A nanobody against the RCK C-terminal domain of NhaP2

How can a binder cover a surface where acidic side chains lie among nonpolar ones and exposed strand backbone? Burying a nonpolar group is generally favorable, but a charge or backbone amide that loses its water needs a new partner. This is the problem posed by a site on the RCK C-terminal domain of the K(+)/H(+) antiporter NhaP2 from Shewanella sp.

Target sequence: SGVEIYPSSEWEVFVYRLSENKWCIGEPLKRLSMPDGTRIAAVFRHNTLLHPSGSTCLEAGDILCVLGQEKSLEALSNLFSQ

Starting nanobody (VHH): EVQLLESGGGLVQPGGSLRLSCAASGFIYSVDILSWVRQAPGKGPEWVSGIRLGTGRTYYADSVQGRFTISRDNSKNTLYLQMNSLRAEDTAVYYCARTQFVYVDGRPYFVDSDSRGQGTLVTVSS

The two are predicted to dock like this:
């Protein structure tokens, strides 16, 4: 009886649905100040999954997938929701 | 694989309280969330509350915030849901389940899991 807990990397998935009024629209990814330990894993645009690079510019309507730890939630939301 | 068994359901009057228990065994990961999910007759499942095993952080649906309290014992093999100020709309079968969250625009969003128990019936009626 009992529960065995295996350690893991504790990655969380953060999804941001970008609208035209966000500060990040039009910025290349390399210019974003991503919190330490986070990374952009995917950008979904017009029903197509892009493979992002530093020169990729975010557009309104993009769905952004970010990986990181829960502690980064506030910083990521400030970056992508304002 | 985790195995989950719920208990503590019953008949209670509006305004009353119940404490549900979930006995857990097997293997789980620190990123997993153990949750209570309920299903009222004729409705789809509704996530109620969860606790992340690695951090102990708790989460509540808006419909139960302030009335229900999720907790876990020191051995980490039993999950509890203390339900206070019960209402008729809380009537449902309550399941203990392994779940995960995805944050969408800063808010946690429930992702279905393939692990749950048989459920325990809670009926709130005068």
């Amino acid at each position: 009886s009992g529960v065995e807990i295996y350690p893991s990397s504790e990655w969380e998935v953060f999804v941001y649905r970008l609208s035209e009024n966000k500060w990040c629209i039009g910025e290349p990814l390399k210019r974003l100040s991503m919190p330490d330990g986070t990374r952009i894993a995917a950008v979904f645009r017009h029903n197509t999954l892009l493979h992002p690079s530093g020169s990729t510019c975010l557009e309104a309507g993009d769905i952004l997938c970010v990986l990181g730890q829960e502690k980064s939630l506030e910083a990521l939301s400030n970056l992508f929701s304002q | 694989e985790v195995q989950l068994l719920e208990s503590g359901g019953g008949l209670v009057q509006p305004g009353g309280s119940l404490r549900l228990s979930c006995a857990a065994s097997g293997f789980i990961y620190s990123v997993d969330i153990l949750s209570w999910v309920r299903q009222a007759p004729g409705k789809g499942p509704e996530w109620v509350s969860g606790i992340r095993l690695g951090t102990g952080r708790t989460y509540y649906a808006d419909s139960v915030q302030g009335r229900f309290t999720i907790s876990r014992d020191n051995s980490k093999n039993t999950l509890y849901l203390q339900m206070n100020s019960l209402r008729a709309e809380d009537t449902a079968v309550y399941y203990c389940a392994r779940t995960q969250f995805v944050y969408v625009d800063g808010r946690p969003y429930f992702v279905d899991s393939d692990s749950r128990g048989q459920g325990t019936l809670v009926t709130v009626s005068s």

Structures and outcomes alike are computed, not measured, with each effect judged by comparing how a structure prediction model scores the interfaces. Residues are numbered sequentially along each chain, without an antibody scheme. All substitutions are in the binder, and each step is made on the best design so far, initially the starting nanobody.

1. What happens when p.Tyr29Phe in CDR1, p.Arg57Ser in CDR2 and p.Tyr103Lys in CDR3 are made together? Result: The variant scores below the start and is set aside. Originally, binder Tyr29 rests against target Tyr6, and binder Arg57 forms a salt bridge with target Glu70. Binder Tyr103 pairs its backbone with target Val13 and Val15, while its side chain lies against Phe14 and Leu73 and hydrogen-bonds to Glu70. The model cannot place the variant reliably, and the loss cannot be assigned to any one substitution.

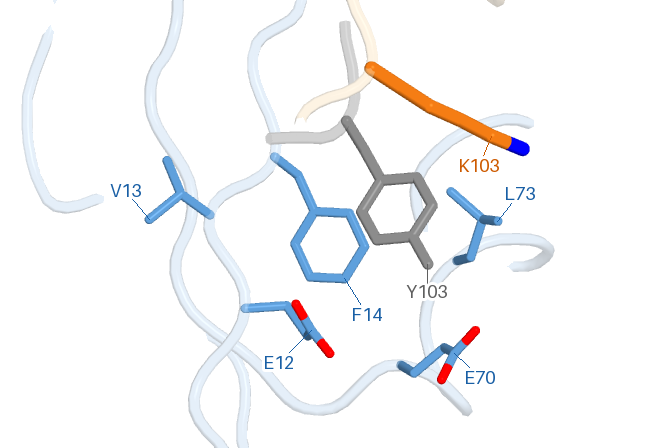
The p.Tyr103Lys substitution near target Phe14, Glu70 and Leu73, with the old side chain gray, the new one orange and target residues blue. In every panel, a dashed line is a polar contact in that particular model; the discussion ignores those that don't recur across predictions.

2. What does p.Tyr103Glu do on its own? Result: By the model, this variant is less likely to bind than the start. No dependable pose emerges. Glutamate removes the ring that covers target Phe14 and Leu73 and would bring a negative charge close to target Glu70, so lost packing and repulsion are both plausible causes.

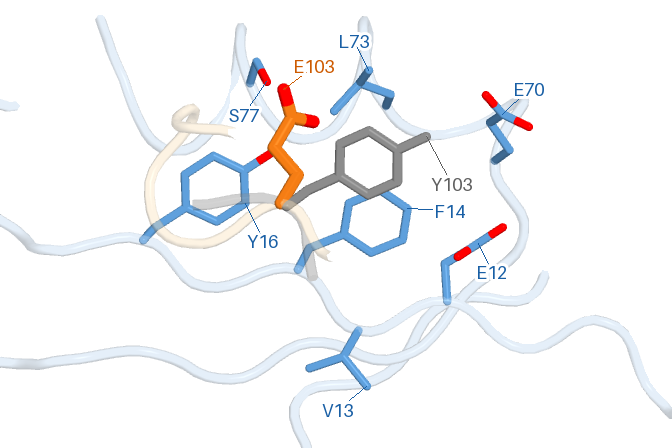
The p.Tyr103Glu substitution with target Glu12, Phe14, Glu70 and Leu73.

3. How does the neighboring CDR3 position respond to p.Val104Asp? Result: The score falls below that of the start. Binder Val104 lies against target Arg17, so an aspartate might seem to offer a salt bridge, but the variant has no trustworthy pose in which to look for one. The position may prefer nonpolar contact with the arginine's long side chain. Aspartate is also generally poor at forming strands, and both adjacent binder residues pair with target backbone.

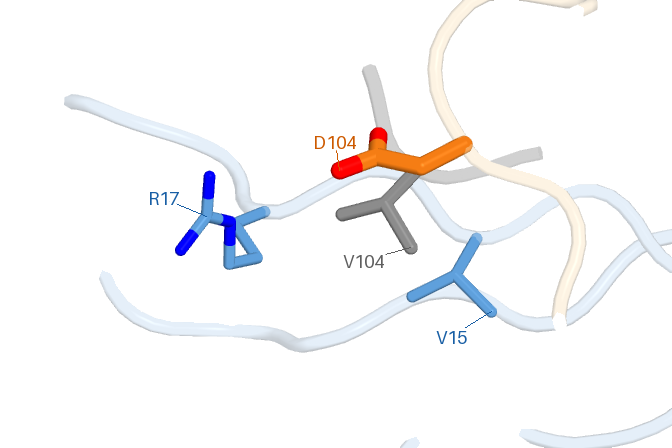
The p.Val104Asp substitution beside target Val15 and Arg17.

4. What follows from combining p.Gly26Ile and p.Ile28Leu in CDR1 with p.Phe101Tyr in CDR3? Result: This combination scores below the start, which remains the best design so far. Before the change, binder Gly26 makes backbone hydrogen bonds with target Gly2 and Glu4. Binder Ile28 does likewise with target Glu4 and Tyr6 and nestles against Val3 and Ile5, while binder Phe101 only grazes target Glu12. The variant's placement is uncertain. Disturbed backbone pairing in CDR1 is one possibility, but the three effects cannot be separated.

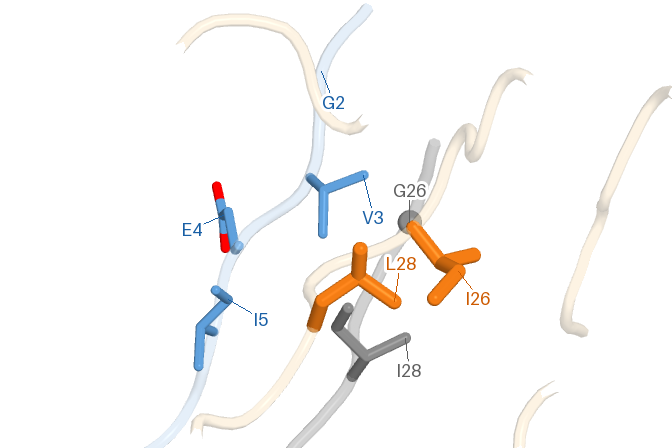
The p.Ile28Leu and p.Gly26Ile substitutions along target Gly2, Val3, Glu4 and Ile5.

5. What is the effect of p.Arg52Leu in CDR2? Result: The model makes binding less likely, and arginine stays. Binder Arg52 forms a salt bridge with target Glu12, which a shorter, uncharged leucine cannot do. Losing this charge pair is a reasonable explanation, although the new pose is too uncertain to confirm it.

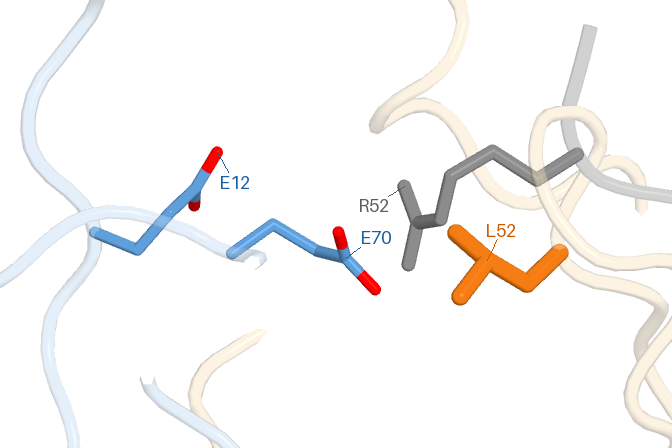
The p.Arg52Leu substitution with target Glu12 and Glu70.

6. How does p.Tyr103Leu fare in CDR3? Result: It scores below the start. Leucine is nonpolar and might in principle suit target Phe14 and Leu73, yet the model finds no convincing arrangement. It lacks both tyrosine's flat ring and the hydroxyl that reaches target Glu70, which suggests that nonpolar character alone is insufficient here.

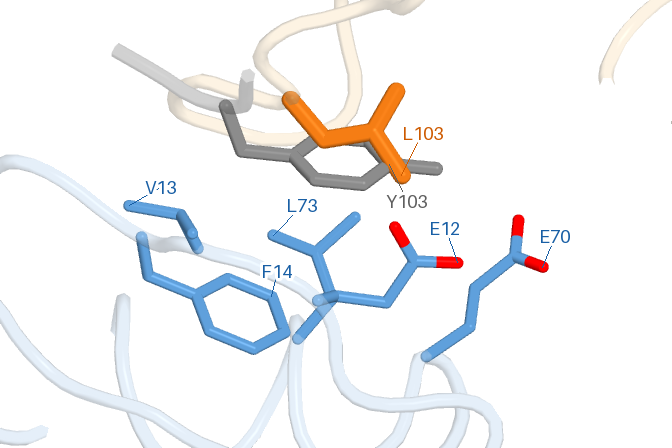
The p.Tyr103Leu substitution near target Phe14, Glu70 and Leu73.

7. What does p.Val31Asn do in CDR1? Result: The variant scores above the start and becomes the best design so far. Binder Val31 sits against Ser8 and Glu10 in a polar target loop. Asn31 instead hydrogen-bonds to target Ser8 through both its backbone and its side chain, and also to the backbone of target Ser9. An amide can donate and accept hydrogen bonds, which probably suits this loop better than valine's methyl groups do.

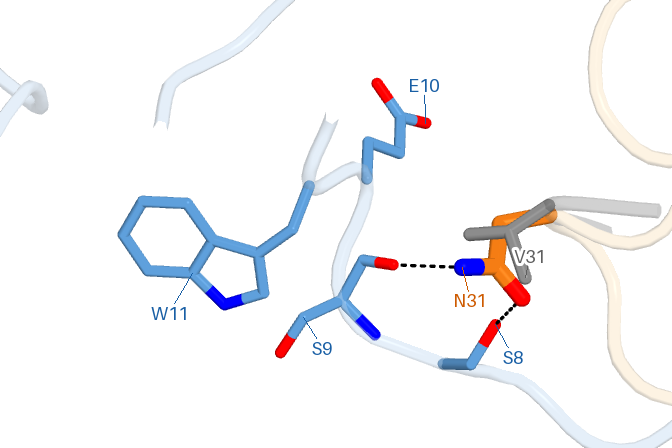
The p.Val31Asn substitution beside target Ser8, Ser9, Glu10 and Trp11.

8. With Asn31 carried forward, what is the effect of p.Tyr103Phe? Result: The variant scores about level with the best design so far, and tyrosine is retained. Phe103 keeps the backbone pairing with target Val13 and Val15 and the packing against Phe14, Glu70 and Leu73. It loses the hydrogen bond to Glu70 but adds contact with target Glu12, while binder Asn77 now meets target Gly2. Set beside the leucine result, this suggests that the aromatic ring matters more than the hydroxyl.

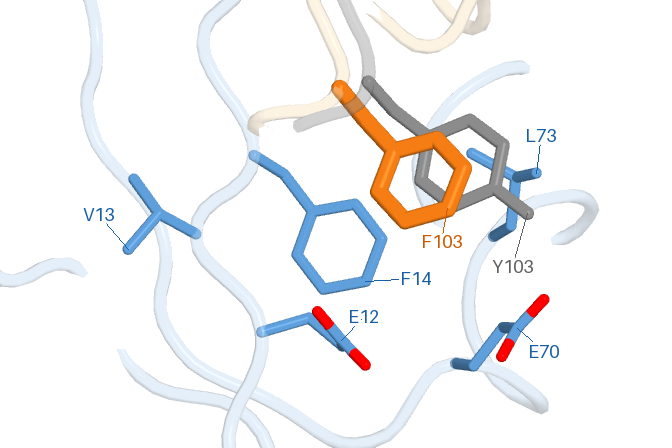
The p.Tyr103Phe substitution with target Glu12, Phe14, Glu70 and Leu73.

9. How does the same position respond to p.Tyr103Val? Result: Binding becomes far less likely, by the model. Valine generally favors strands and could in principle preserve the backbone pairing, but it is probably too short to cover target Phe14 and Leu73 as the ring does. The prediction settles on no reliable complex.

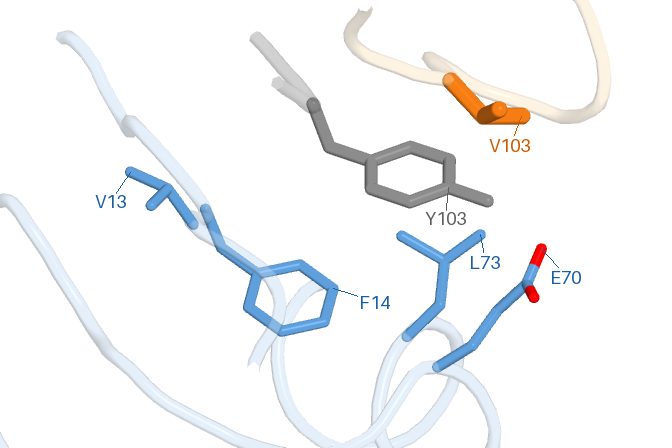
The p.Tyr103Val substitution near target Val13, Phe14, Glu70 and Leu73.

10. What comes of p.Gln100Arg in CDR3? Result: The score is essentially unchanged, so glutamine stays. Neither side chain keeps a consistent contact with the target. Elsewhere, binder Asn31 gains packing against target Ser8 and loses its hydrogen bond to the Ser9 backbone. Extra positive charge appears to offer little when it has no acidic partner.

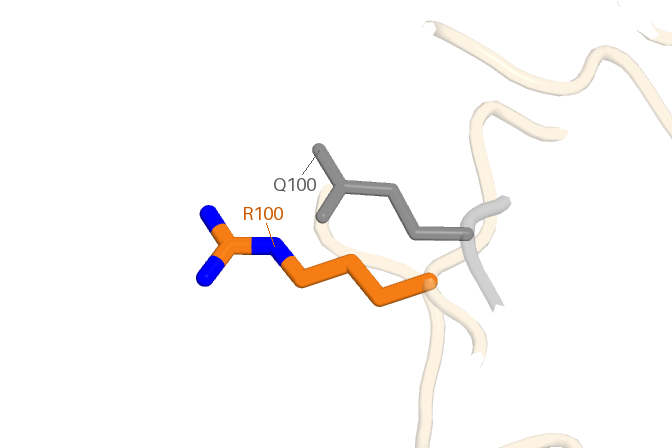
The p.Gln100Arg substitution, with no target residue close enough to be drawn.

11. What happens with p.Tyr103Arg? Result: This variant scores far below the best design so far. Arginine could conceivably pair with target Glu70, the hydrogen-bond partner of the tyrosine, but no credible pose supports that idea. A flexible, charged side chain seems a poor replacement for an aromatic ring over target Phe14 and Leu73, even with an acid nearby.

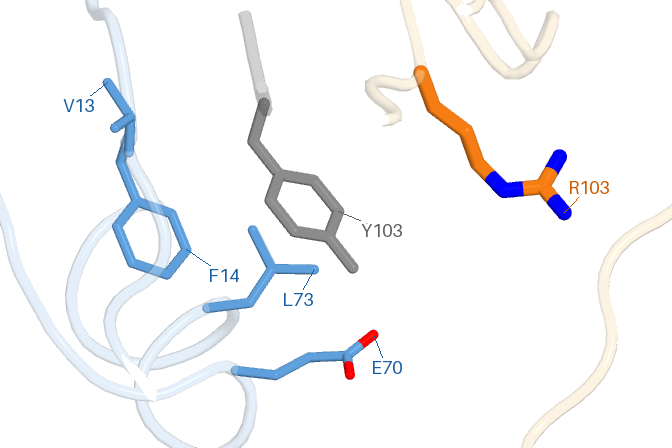
The p.Tyr103Arg substitution with target Val13, Phe14, Glu70 and Leu73.

12. How does p.Tyr59Asp in CDR2 affect the design? Result: The model rates it far less likely to bind, and it is dropped. Binder Tyr59 hydrogen-bonds to target Glu70 in the starting design but only brushes it in the best design so far. So light a contact does not explain so large a loss. Repulsion between aspartate and Glu70 may contribute, though the variant cannot be placed well enough to tell.

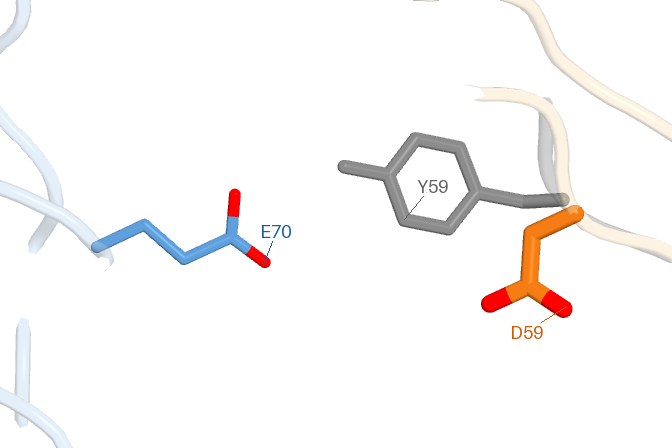
The p.Tyr59Asp substitution near target Glu70.

13. What does p.Phe101Lys do in CDR3? Result: It scores above the best design so far and is carried forward with Asn31. Where Phe101 scarcely reaches target Glu12, Lys101 forms salt bridges with both Glu12 and Glu70. Binder Tyr103 also gains contact with Glu12, and binder Asn31 trades its hydrogen bond to the backbone of target Ser9 for one to that of Trp11. The contrast with step 10 suggests that positive charge helps when it is positioned to meet the target's acids.

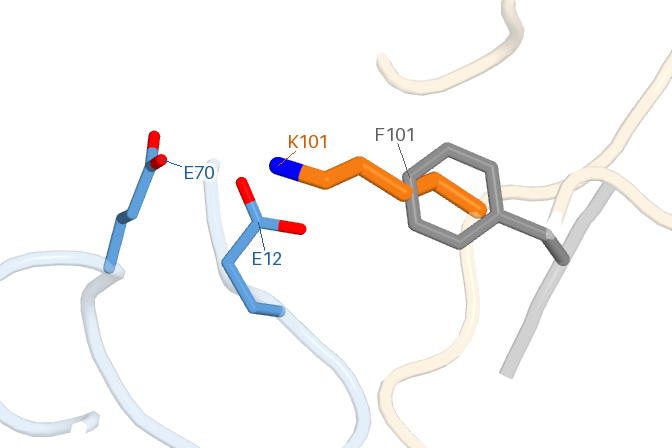
The p.Phe101Lys substitution with target Glu12 and Glu70.

14. What is the outcome of p.Arg57Tyr in CDR2? Result: By the model, binding is about as likely as before, and arginine is kept. The salt bridge from binder Arg57 to target Glu70 disappears, and tyrosine makes no lasting contact in its place. This bridge seems dispensable here, perhaps because binder Lys101 now supplies positive charge to the same area.

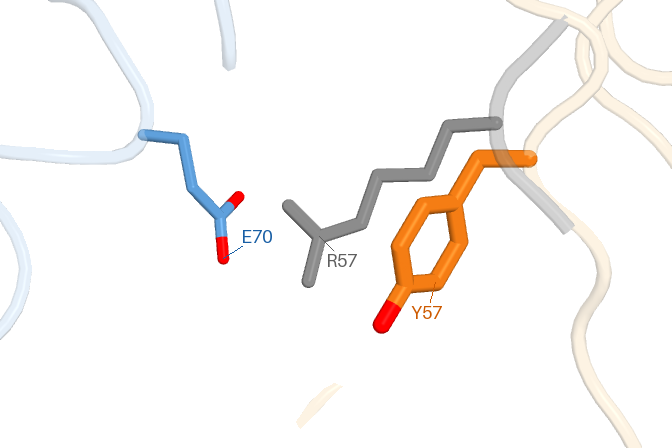
The p.Arg57Tyr substitution near target Glu70.

15. What happens when p.Ser30Tyr and p.Ile33Val in CDR1 accompany p.Val104Leu in CDR3? Result: Together they score above the best design so far, and all three are kept. Binder Ser30 hydrogen-bonds to target Tyr6 and Ser8, whereas Tyr30 merely skims target Ser9. Binder position 33 has no steady contact before or after. Leu104 settles against target Val15 and Arg17, which Val104 hardly reaches in the preceding design. Elsewhere, binder Asn31 gains packing against target Trp11, and binder Arg52 gains packing and a salt bridge with target Glu10. Binder Phe27 loses its packing against target Tyr6, and target Ser8 loses contact with binder Tyr29 and the backbone of Asn31. The new contacts may outweigh those lost from CDR1, but no single substitution can take the credit.

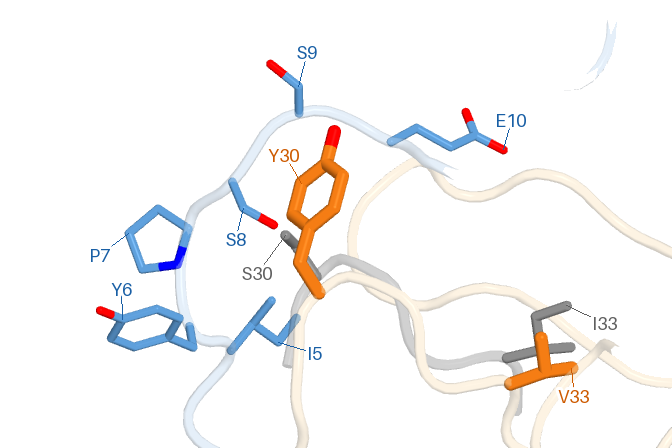
The p.Ser30Tyr and p.Ile33Val substitutions with the target segment from Ile5 to Glu10.

16. What follows from p.Tyr30Gly in CDR1 together with p.Lys101Leu and p.Tyr103Val in CDR3? Result: The variant scores far below the best design so far and is discarded. It removes a faint contact between binder Tyr30 and target Ser9, the charge that pairs with target Glu12, and the ring that lies against target Glu12, Phe14 and Leu73. Its own pose is unresolved. Valine at 103 is very costly by itself in step 9 and may be so again, but each substitution's share is unknown.

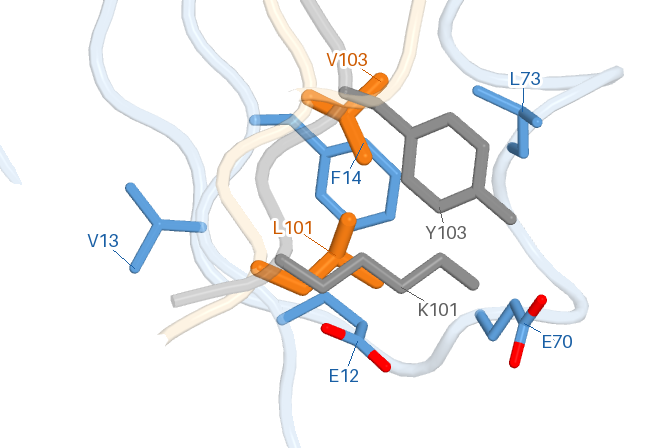
The p.Tyr103Val and p.Lys101Leu substitutions near target Glu12, Phe14, Glu70 and Leu73.

The best design overall comes from step 15 and carries p.Ser30Tyr, p.Val31Asn, p.Ile33Val, p.Phe101Lys and p.Val104Leu. It scores far above the start, and its interface is predicted with moderate confidence.

Final sequence: EVQLLESGGGLVQPGGSLRLSCAASGFIYYNDVLSWVRQAPGKGPEWVSGIRLGTGRTYYADSVQGRFTISRDNSKNTLYLQMNSLRAEDTAVYYCARTQKVYLDGRPYFVDSDSRGQGTLVTVSS

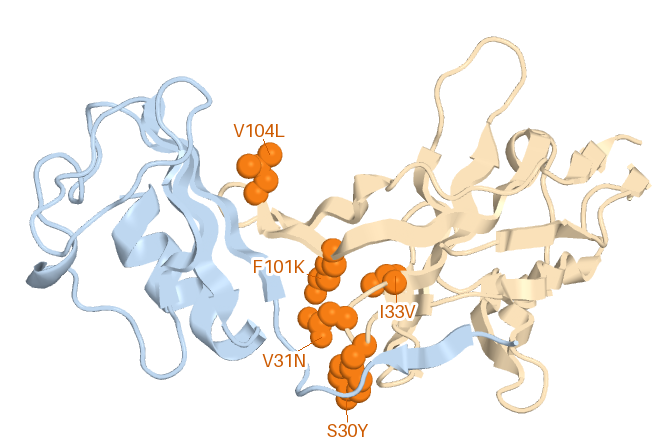
The whole final complex, with the target pale blue, the binder pale orange and the side chains that differ from the start shown as orange spheres.

The predictions favor a binder whose CDR3 pairs with the target strand at Val13 and Val15, using the backbone of binder positions 103 and 105. The clearest side-chain preference is for an aromatic ring at 103, either tyrosine or phenylalanine, over target Phe14 and Leu73. On either side, nonpolar binder Val102 and Leu104 cover target Val13, Val15 and Arg17, although leucine is tested only in combination. Binder Asp105, which is never varied, adds a salt bridge to target Arg17.

Around this core, the predictions favor positive side chains at binder positions 52 and 101, facing target Glu10 and Glu12, and a hydrogen-bonding residue such as asparagine at 31, beside the target loop containing Trp11. Binder positions 57 and 100 each tolerate the single substitution tried there. The changes to avoid, by the model, are nonaromatic residues at 103, aspartate at 59 or 104, and replacing the charge at 52 with leucine.